Biochemist: The target is the type III-A CRISPR-associated protein Csm2: MSENNSKKGSTYFNPFERDNNKIFNRDNNINTYQSFLLNDLEKVVETKLKNISKTQMRNVFDLIKNCDTVEQIKMTKPKLMYTAGRLTGTAKDYLLNLSKVVILVKDDKDLNYVQKYIETVLAYHKYYARN

The starting antibody Fv, numbered sequentially along each chain, is: VH: QVQLVQSGAEVKKPGASVKVSCKASGYNVTRLQLHWVRQAPGQRLEWMGDITMSSGKTGYNQKFKGRVTITRDTSASTAYMELSSLRSEDTAVYYCARIRVQGGNSWGQGTLVTVSS VL: DIVMTQSPLSLPVTPGEPASISCRSRQSPAELLLRLFLAWYLQKPGQSPQLLIYKSPNRYSGVPDRFSGSGSGTDFTLKISRVEAEDVGVYYCFQSLLPPLTFGGGTKLEIK

The predicted pose of the binder on its target:
């Protein structure tokens, strides 16, 4: 179990922040991409995101899931930050980090990648989250 | 709304090459990733590869690597697919498409390429 | 590669009756995620493919509610509750989870 629910300035893992130059190129190698989807994302959800409620997670992902253009996903940043402002802890930090990622999307390849990431996170979250 | 308009039908001899164009409109072309999909008569749709229009980076189905070259000209809002060393088995309709995981799909009208034996 | 297998290959249907089309994938390391990237297309005679279902079972905009998707894991179904003459064509399942992107073999729906 992650101990990431401290109120004192804790930093939650966001795999998009580790290498901004490579955020959208994980699918360049099929074996690395499969490992990312099957192992890395599952561990992130189990250890860092399980305390975000299913309702909170769905609300976040609904903002991004309905985007069809680069312009639309970039414009989710204000809504992500507004939603984060109404939250605390892990959920707030995750939304703020996601708001930094959505403005980096350049094209359909990036958009599809972010949306695949989000669908995968939501699938694991449905399994691991208690509420 | 993305619209994709392809070049006209082509008839080629075995051993020749063909280059099909796909012109995009209705959205900033530098935002697009375009896919090429073919369909031989009576057969399933078959993904050939894709191109990210901003960078020109491509991905290919291994089946076609070495014979297929996908390129673009962003100033013309156009992607191209070139298939070399044509065989009769390459007779097919060739489509370009925008394929989105969340449903925003657009398909060109298709380009019939006939390779006469 | 993720291989998509459809059945039946040919499906003659009386107008007004239901139709059911099956799509199965071969085993894949990522098969638990496959539904999230599984789509159904209809290709009407002489036309480009058109999207019916994405991220099974979501209907694409403008698709009649007589079309529905179901299934999970490696097994998926497209159902048409009441077949109409305009539904004639070839139905394909499609996965976009892992390259190469792959289509099923198709199911040709015909009116009896």
């Amino acid at each position: 179990m992650s101990e990431n629910n401290s109120k004192k300035g804790s930093t939650y893992f966001n795999p998009f922040e580790r290498d901004n130059n490579k955020i959208f190129n994980r699918d360049n190698n099929i074996n690395t991409y499969q490992s990312f989807l099957l192992n890395d994302l599952e561990k992130v959800v189990e250890t860092k995101l399980k305390n975000i409620s299913k309702t909170q997670m769905r609300n976040v992902f609904d903002l991004i899931k309905n985007c069809d253009t680069v312009e639309q996903i970039k414009m989710t940043k204000p809504k992500l930050m507004y939603t984060a402002g109404r939250l605390t802890g892990t959920a707030k930090d995750y939304l703020l980090n996601l708001s930094k990622v959505v403005i980096l999307v350049k094209d359909d390849k990036d958009l599809n990648y972010v949306q695949k990431y989000i669908e995968t996170v939501l699938a694991y979250h449905k399994y691991y989250a208690r509420n | 709304q993305v619209q994709l308009v392809q070049s006209g039908a082509e008839v080629k001899k075995p051993g020749a090459s063909v280059k099909v164009s796909c012109k995009a409109s209705g959205y900033n072309v530098t935002r697009l990733q375009l896919h090429w999909v073919r369909q031989a008569p009576g057969q399933r749709l078959e993904w050939m590869g894709d191109i990210t229009m901003s960078s020109g980076k491509t991905g290919y189905n291994q089946k076609f690597k070495g014979r297929v070259t996908i390129t673009r000209d962003t100033s013309a809002s156009t992607a191209y697919m070139e298939l070399s060393s044509l065989r009769s088995e390459d007779t097919a309709v060739y489509y370009c498409a925008r394929i989105r995981v969340q449903g925003g799909n657009s398909w060109g009208q298709g380009t019939l390429v006939t390779v006469s034996s | 590669d993720i291989v998509m297998t459809q059945s039946p290959l040919s499906l003659p249907v009386t107008p007004g009756e239901p139709a059911s089309i099956s799509c199965r994938s071969r085993q894949s390391p990522a098969e638990l995620l496959l539904r999230l990237f599984l789509a159904w297309y209809l290709q009407k005679p002489g036309q480009s493919p058109q999207l019916l279902i994405y991220k099974s079972p979501n209907r694409y905009s403008g698709v009649p509610d007589r079309f529905s998707g179901s299934g999970s894991g490696t097994d998926f179904t497209l159902k048409i509750s009441r077949v109409e003459a305009e539904d004639v064509g070839v139905y394909y399942c499609f996965q976009s989870l892992l390259p190469p992107l792959t289509f099923g073999g198709g199911t040709k729906l015909e009116i009896k």

Structural biologist: All structures and binding outcomes here are computed predictions, and none comes from an assay.

Biochemist: What happens with heavy Y27K + light L36W + light L98Y?

Structural biologist: Heavy Tyr27 initially hydrogen-bonds to target Val70 and Glu71, light Leu36 meets target Glu119, and light Leu98 rests against target Ile30 and Gln34. The variant ranks far lower. The lysine finds no steady partner, the tryptophan shifts to target Ala123 and Lys126, and the new tyrosine keeps only Gln34. Any of these changes could contribute.

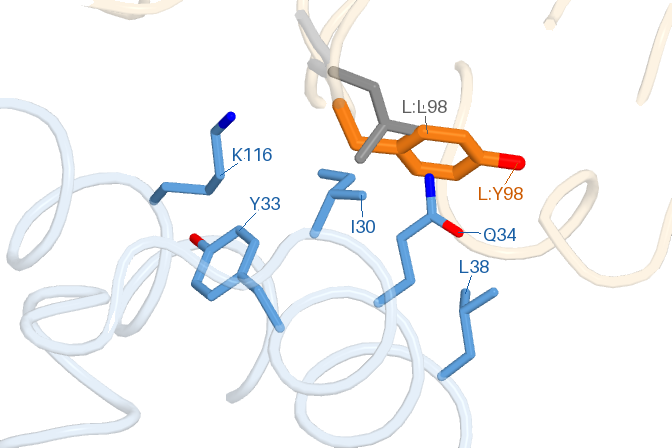
Light L98Y near target Ile30 and Gln34, with the old side chain gray, the new one orange and target residues blue. In every panel, a dashed line is a polar contact in that particular model; the discussion ignores those that don't recur across predictions.

Biochemist: And heavy R31H + heavy R98F + light F37V?

Structural biologist: Heavy Arg31 forms a salt bridge with target Glu71, heavy Arg98 pairs with target Asp68 and Asp108, and light Phe37 touches target Lys116. The predicted loss is large. No reliable pose emerges, so I can only suspect the removal of positive charge facing an acidic surface.

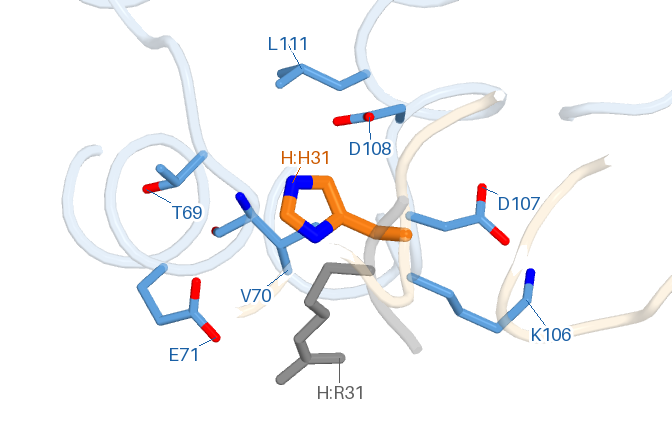
Heavy R31H, overlaid on the earlier design's pose, near target Glu71 and Asp108.

Biochemist: What about heavy Q33W + heavy Q102F + light A30V?

Structural biologist: Heavy Gln33 lies against target Asp108 and Lys109, heavy Gln102 contacts target Lys65, Gln115 and Glu119, and light Ala30 grazes target Leu38. This variant ranks higher and becomes the working design. The tryptophan also reaches target Asn112, the phenylalanine lies across Gln115 and Glu119, and the valine settles against Leu38. Larger nonpolar surfaces may improve the fit, though no single edit can take the credit.

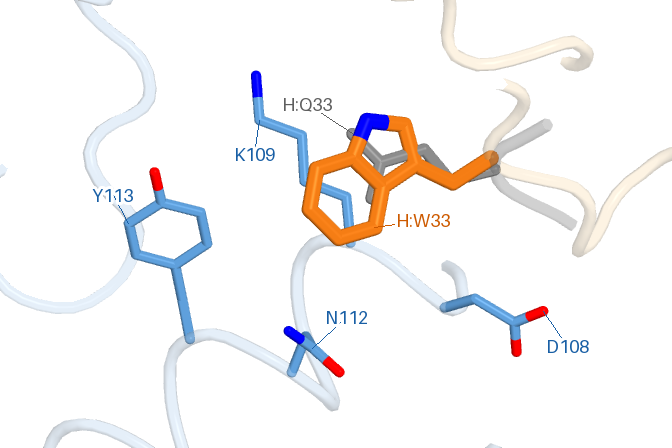
Heavy Q33W beside target Asp108, Lys109 and Asn112.

Biochemist: How does heavy W33Q + light F37Q + light L98W compare with that?

Structural biologist: Heavy Trp33 covers target Asp108, Lys109 and Asn112, light Phe37 meets target Lys116, and light Leu98 now touches target Tyr33 and Gln34. The ranking hardly moves, so the working design stays. Heavy Gln33 regains a backbone hydrogen bond to Asp108, light Gln37 still meets Lys116, and light Trp98 adds target Ile30. Gains and losses may cancel.

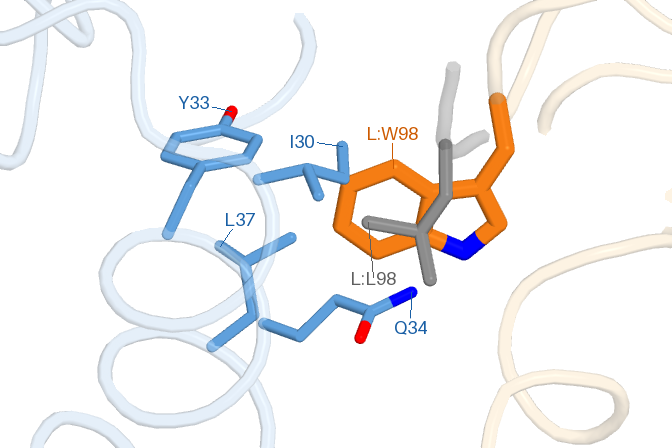
Light L98W beside target Ile30, Tyr33 and Gln34.

Biochemist: What does light P29G + light L98S do?

Structural biologist: Light Pro29, in CDR-L1, sits against target Leu38, and light Leu98, in CDR-L3, against target Tyr33 and Gln34. The modelled interaction gets weaker. Glycine only brushes Leu38, light Val30 loses that contact, and serine meets target Ile30 instead. Smaller residues probably cover this largely nonpolar helix face less well.

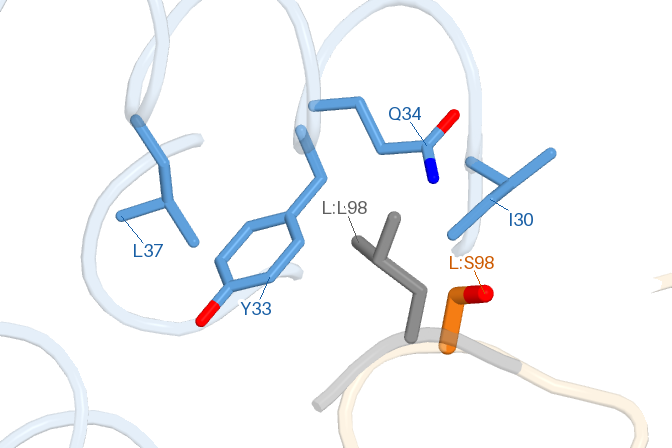
Light L98S with target Ile30, Tyr33 and Gln34.

Biochemist: And heavy T52H + light L98V?

Structural biologist: Heavy Thr52, in CDR-H2, touches target Lys109, while light Leu98 meets target Tyr33 and Gln34. The predicted effect is strongly negative. Histidine contacts target Asp107, valine has no lasting partner, and heavy Trp33 slips off target Asp108 and Asn112. The histidine may displace the tryptophan, and valine may be too short.

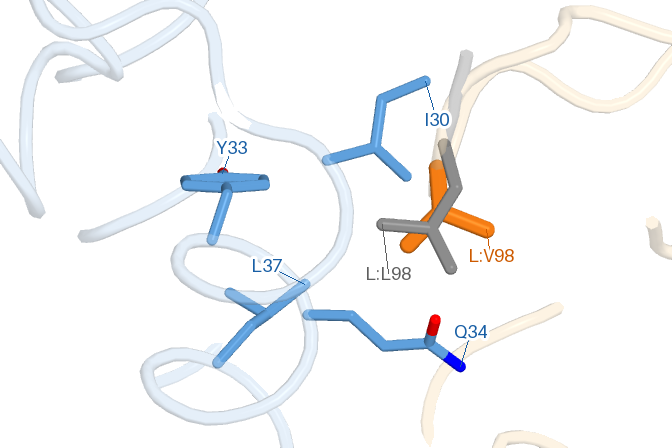
Light L98V near target Tyr33, Gln34 and Leu37.

Biochemist: How about heavy R98Y + light F37I + light S96N?

Structural biologist: Heavy Arg98 pairs with target Asp108, while light Phe37 and the backbone of light Ser96 engage target Lys116. The combination is predicted to be harmless, but is not kept. Tyrosine hydrogen-bonds to Asp108, asparagine preserves the backbone bond, and isoleucine loses steady contact. A bond made through the backbone can plausibly survive a change of side chain.

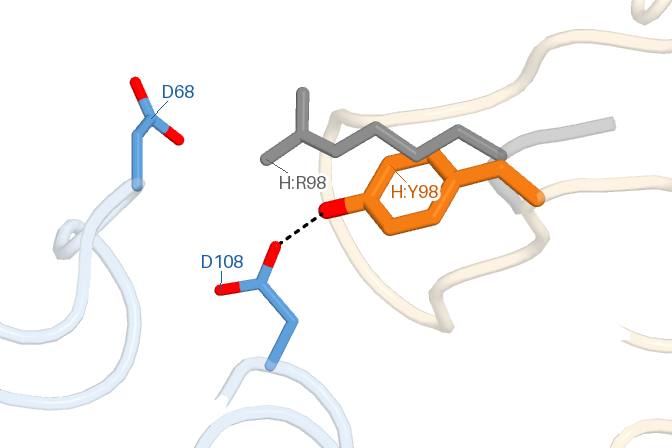
Heavy R98Y with target Asp68 and Asp108.

Biochemist: What comes of heavy Y27M + heavy F102R?

Structural biologist: In the working design, heavy Tyr27 hydrogen-bonds to target Asp108, and heavy Phe102 lies across target Gln115 and Glu119. The variant ranks about level and is set aside. Methionine makes no stable contact, while arginine hydrogen-bonds to target Asn66 and forms a salt bridge with target Asp68. Those polar links may offset what the rings provided.

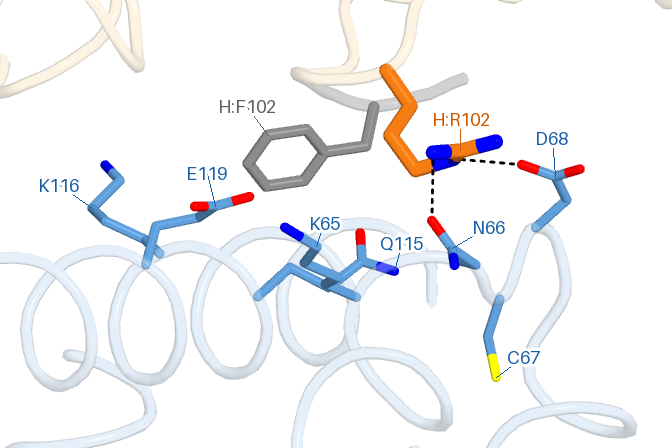
Heavy F102R among target Asn66, Asp68, Gln115 and Glu119.

Biochemist: And heavy Y27R + heavy W33Q + light F37Y?

Structural biologist: Heavy Tyr27 and Trp33 both contact target Asp108, and light Phe37 touches target Lys116. This brings a large predicted loss. Arginine only skims target Thr69, although glutamine hydrogen-bonds to target Asp108 and Asn112, and the new tyrosine to target Lys116 and Thr120. Losing both heavy-chain rings together may matter, since each is replaced elsewhere without a net cost, but the contacts do not settle it.

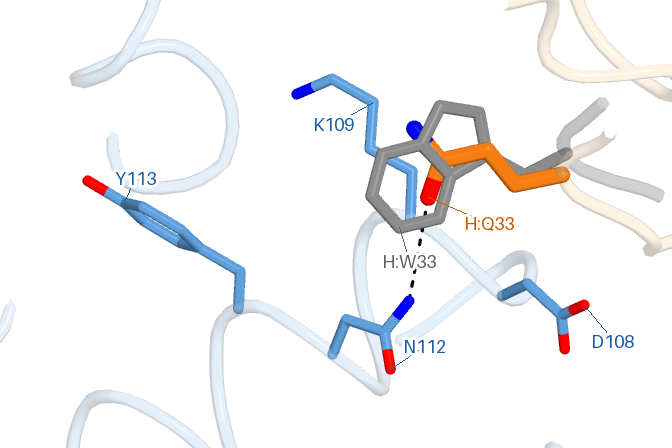
Heavy W33Q near target Asp108, Lys109 and Asn112.

Biochemist: Where does heavy L32F + heavy T52S land?

Structural biologist: Heavy Leu32 scarcely reaches target Asp108, and heavy Thr52 leans on target Lys109. The pair ranks lower. Phenylalanine remains marginal, and serine hydrogen-bonds to target Asp107 instead. Threonine's methyl group may be missed, or the ring may disturb CDR-H1.

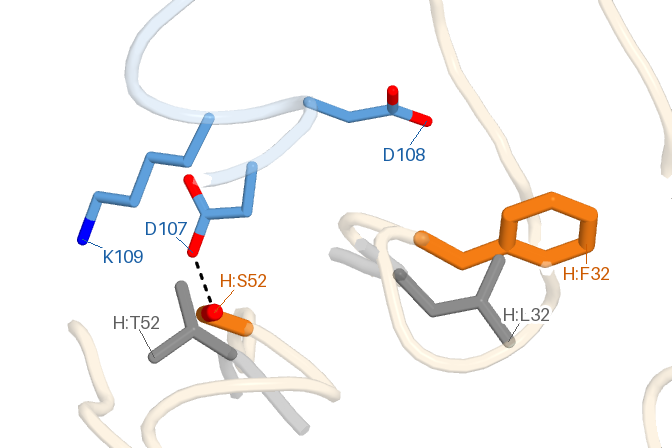
Heavy T52S and heavy L32F with target Asp107, Asp108 and Lys109.

Biochemist: What about heavy F102H + light L97K?

Structural biologist: Heavy Phe102 covers target Gln115 and Glu119, and the backbone of light Leu97 hydrogen-bonds to target Lys116. Together the edits are predicted to be harmful. Histidine touches target Lys65 and Gln115, while the new lysine loses the backbone bond. A positive charge near Lys116 could be unfavorable.

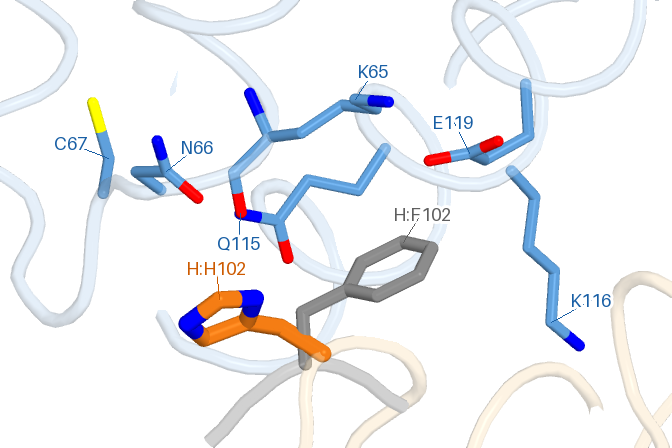
Heavy F102H beside target Lys65, Gln115 and Glu119.

Biochemist: How does heavy R31S + heavy R100F fare?

Structural biologist: Heavy Arg31 pairs with target Glu71. Heavy Arg100, in CDR-H3, pairs with target Asp68 and hydrogen-bonds to target Cys67, Asn112 and Gln115. The modelled interaction gets much weaker. Serine keeps a backbone bond to target Asp108, and phenylalanine merely rests against Asn112. Neither can complement a carboxylate's charge, which likely explains the drop.

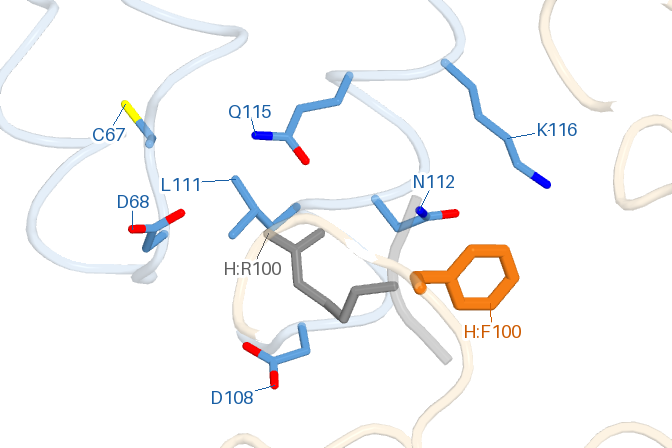
Heavy R100F among target Asp68, Asn112 and Gln115.

Biochemist: And heavy R100K + light L98Y?

Structural biologist: Heavy Arg100 links target Asp68, Asn112 and Gln115, and light Leu98 meets target Tyr33 and Gln34. The predicted effect is negative. Lysine hydrogen-bonds to the Asp68 backbone without a salt bridge, while tyrosine adds target Ile30. The thinner polar network may be responsible, but the edits are not separated.

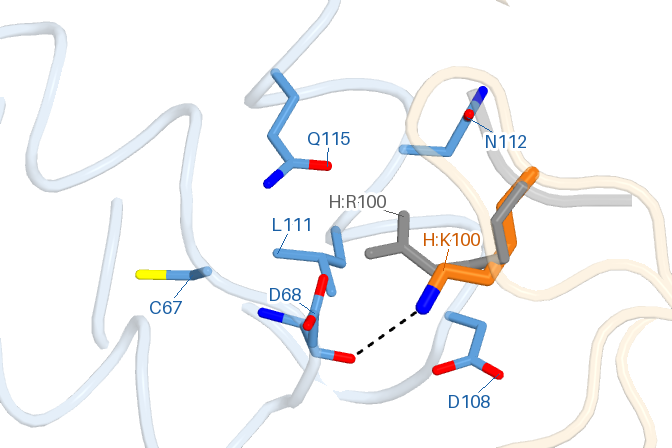
Heavy R100K near target Asp68, Asp108 and Asn112.

Biochemist: What follows from heavy R31F + light L33T?

Structural biologist: Heavy Arg31 engages target Glu71 and the backbone of target Lys106, and light Leu33 sits against target Thr120. The variant ranks far lower. Phenylalanine touches target Val70 and Glu71 but loses the salt bridge and the Lys106 bond, and threonine hardly reaches Thr120. Bulk apparently cannot replace charge here, though the lost light-chain packing may also count.

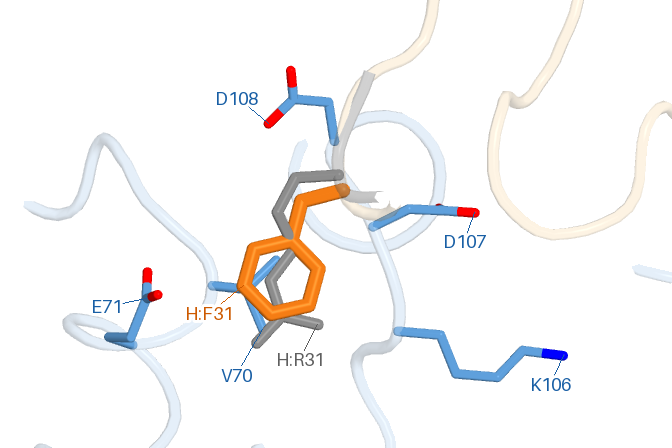
Heavy R31F beside target Val70, Glu71 and Lys106.

Biochemist: What does heavy S54Q + heavy R98N do?

Structural biologist: Heavy Ser54 grazes target Asp107, and heavy Arg98 has its salt bridge to target Asp108. The predicted effect is neutral, and the working design stands. Glutamine just brushes target Lys106, and asparagine has no consistent partner. That salt bridge seems dispensable, perhaps because other residues also hold Asp108.

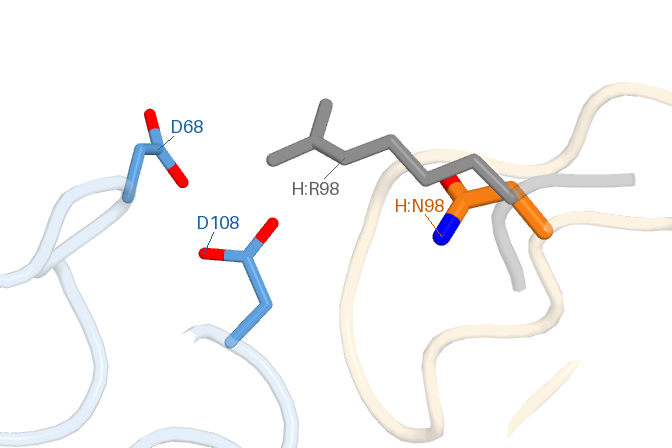
Heavy R98N near target Asp68 and Asp108.

Biochemist: And heavy K57R + heavy F102H?

Structural biologist: Heavy Lys57 skirts the target loop from Arg26 to Asn28, and heavy Phe102 covers target Gln115 and Glu119. The modelled interaction is essentially unchanged, so neither edit is kept. Arginine bonds to the Arg26 backbone, while histidine retains Gln115 and hydrogen-bonds to Glu119. Histidine thus looks tolerable, which casts suspicion on light L97K in the earlier pairing.

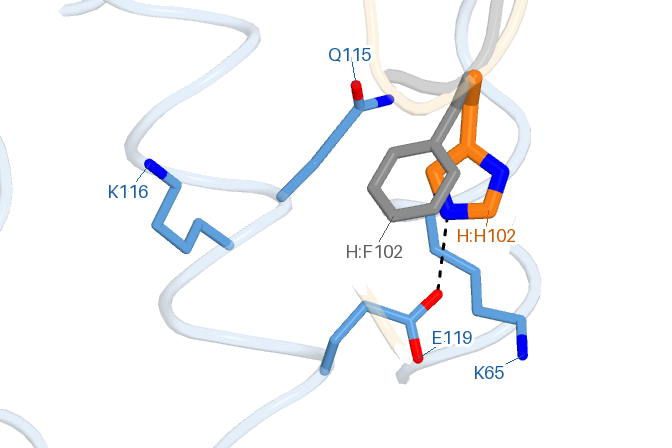
Heavy F102H with target Gln115, Lys116 and Glu119.

Biochemist: How about heavy R100K + heavy V101S?

Structural biologist: Heavy Arg100 links target Asp68, Asn112 and Gln115, while heavy Val101 touches Asn112 and bonds to it through the backbone. This is a predicted gain, and both edits enter the working design. Lysine now makes both a salt bridge and a hydrogen bond with Asp68, and serine adds a side-chain hydrogen bond to Asn112. Since heavy R100K ranks lower alongside light L98Y, its value seems to depend on context. Here the serine hydroxyl may take over arginine's bond to Asn112.

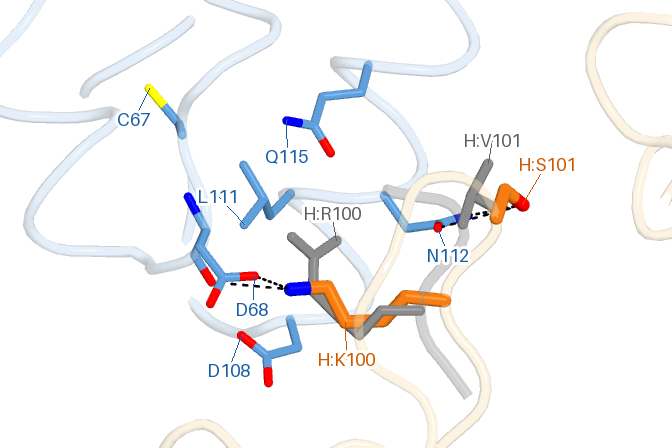
Heavy R100K and heavy V101S with target Asp68, Asn112 and Gln115.

Biochemist: Which design ranks highest overall?

Structural biologist: The one carrying heavy Q33W + heavy R100K + heavy V101S + heavy Q102F + light A30V: VH: QVQLVQSGAEVKKPGASVKVSCKASGYNVTRLWLHWVRQAPGQRLEWMGDITMSSGKTGYNQKFKGRVTITRDTSASTAYMELSSLRSEDTAVYYCARIKSFGGNSWGQGTLVTVSS VL: DIVMTQSPLSLPVTPGEPASISCRSRQSPVELLLRLFLAWYLQKPGQSPQLLIYKSPNRYSGVPDRFSGSGSGTDFTLKISRVEAEDVGVYYCFQSLLPPLTFGGGTKLEIK

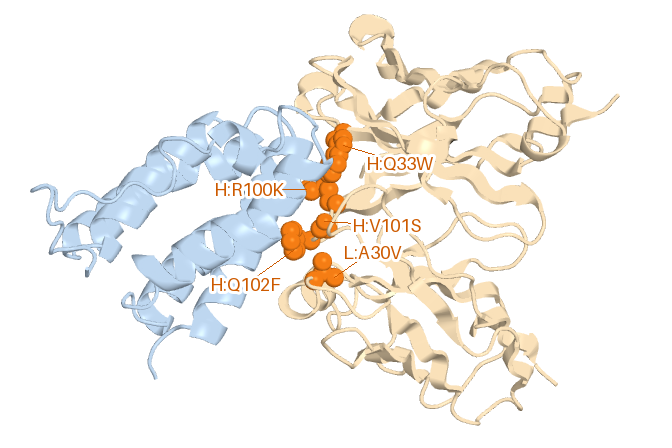
The whole final complex, with the target pale blue, the binder pale orange and side chains that differ from the start as orange spheres.

Biochemist: So what does this target want from a binder?

Structural biologist: The predictions favor positive charge at heavy 31 and 100, facing target Glu71 and Asp68. Every variant replacing heavy Arg31 ranks far lower, whereas heavy Arg98 appears replaceable. They also favor a small hydrogen-bonding residue at heavy 101 when paired with heavy Lys100. Aromatic rings at heavy 27, 33 and 102 cover the target helix from Asp108 to Glu119, though each can be exchanged in some combination.

On the light chain, the favored pattern is nonpolar coverage: Pro29 and Val30 near target Leu38, Leu33 against target Thr120, and a sizeable side chain at light 98 against target Ile30, Tyr33 and Gln34. The backbones of light Ser96 and Leu97 hold target Lys116, and light Lys55 pairs with target Glu119.

Because the edits always come in groups, the warnings are inferences. The predictions argue against removing the charge at heavy 31 or 100, shrinking light 98, replacing heavy Thr52, or placing a positive residue at heavy 27 or light 97.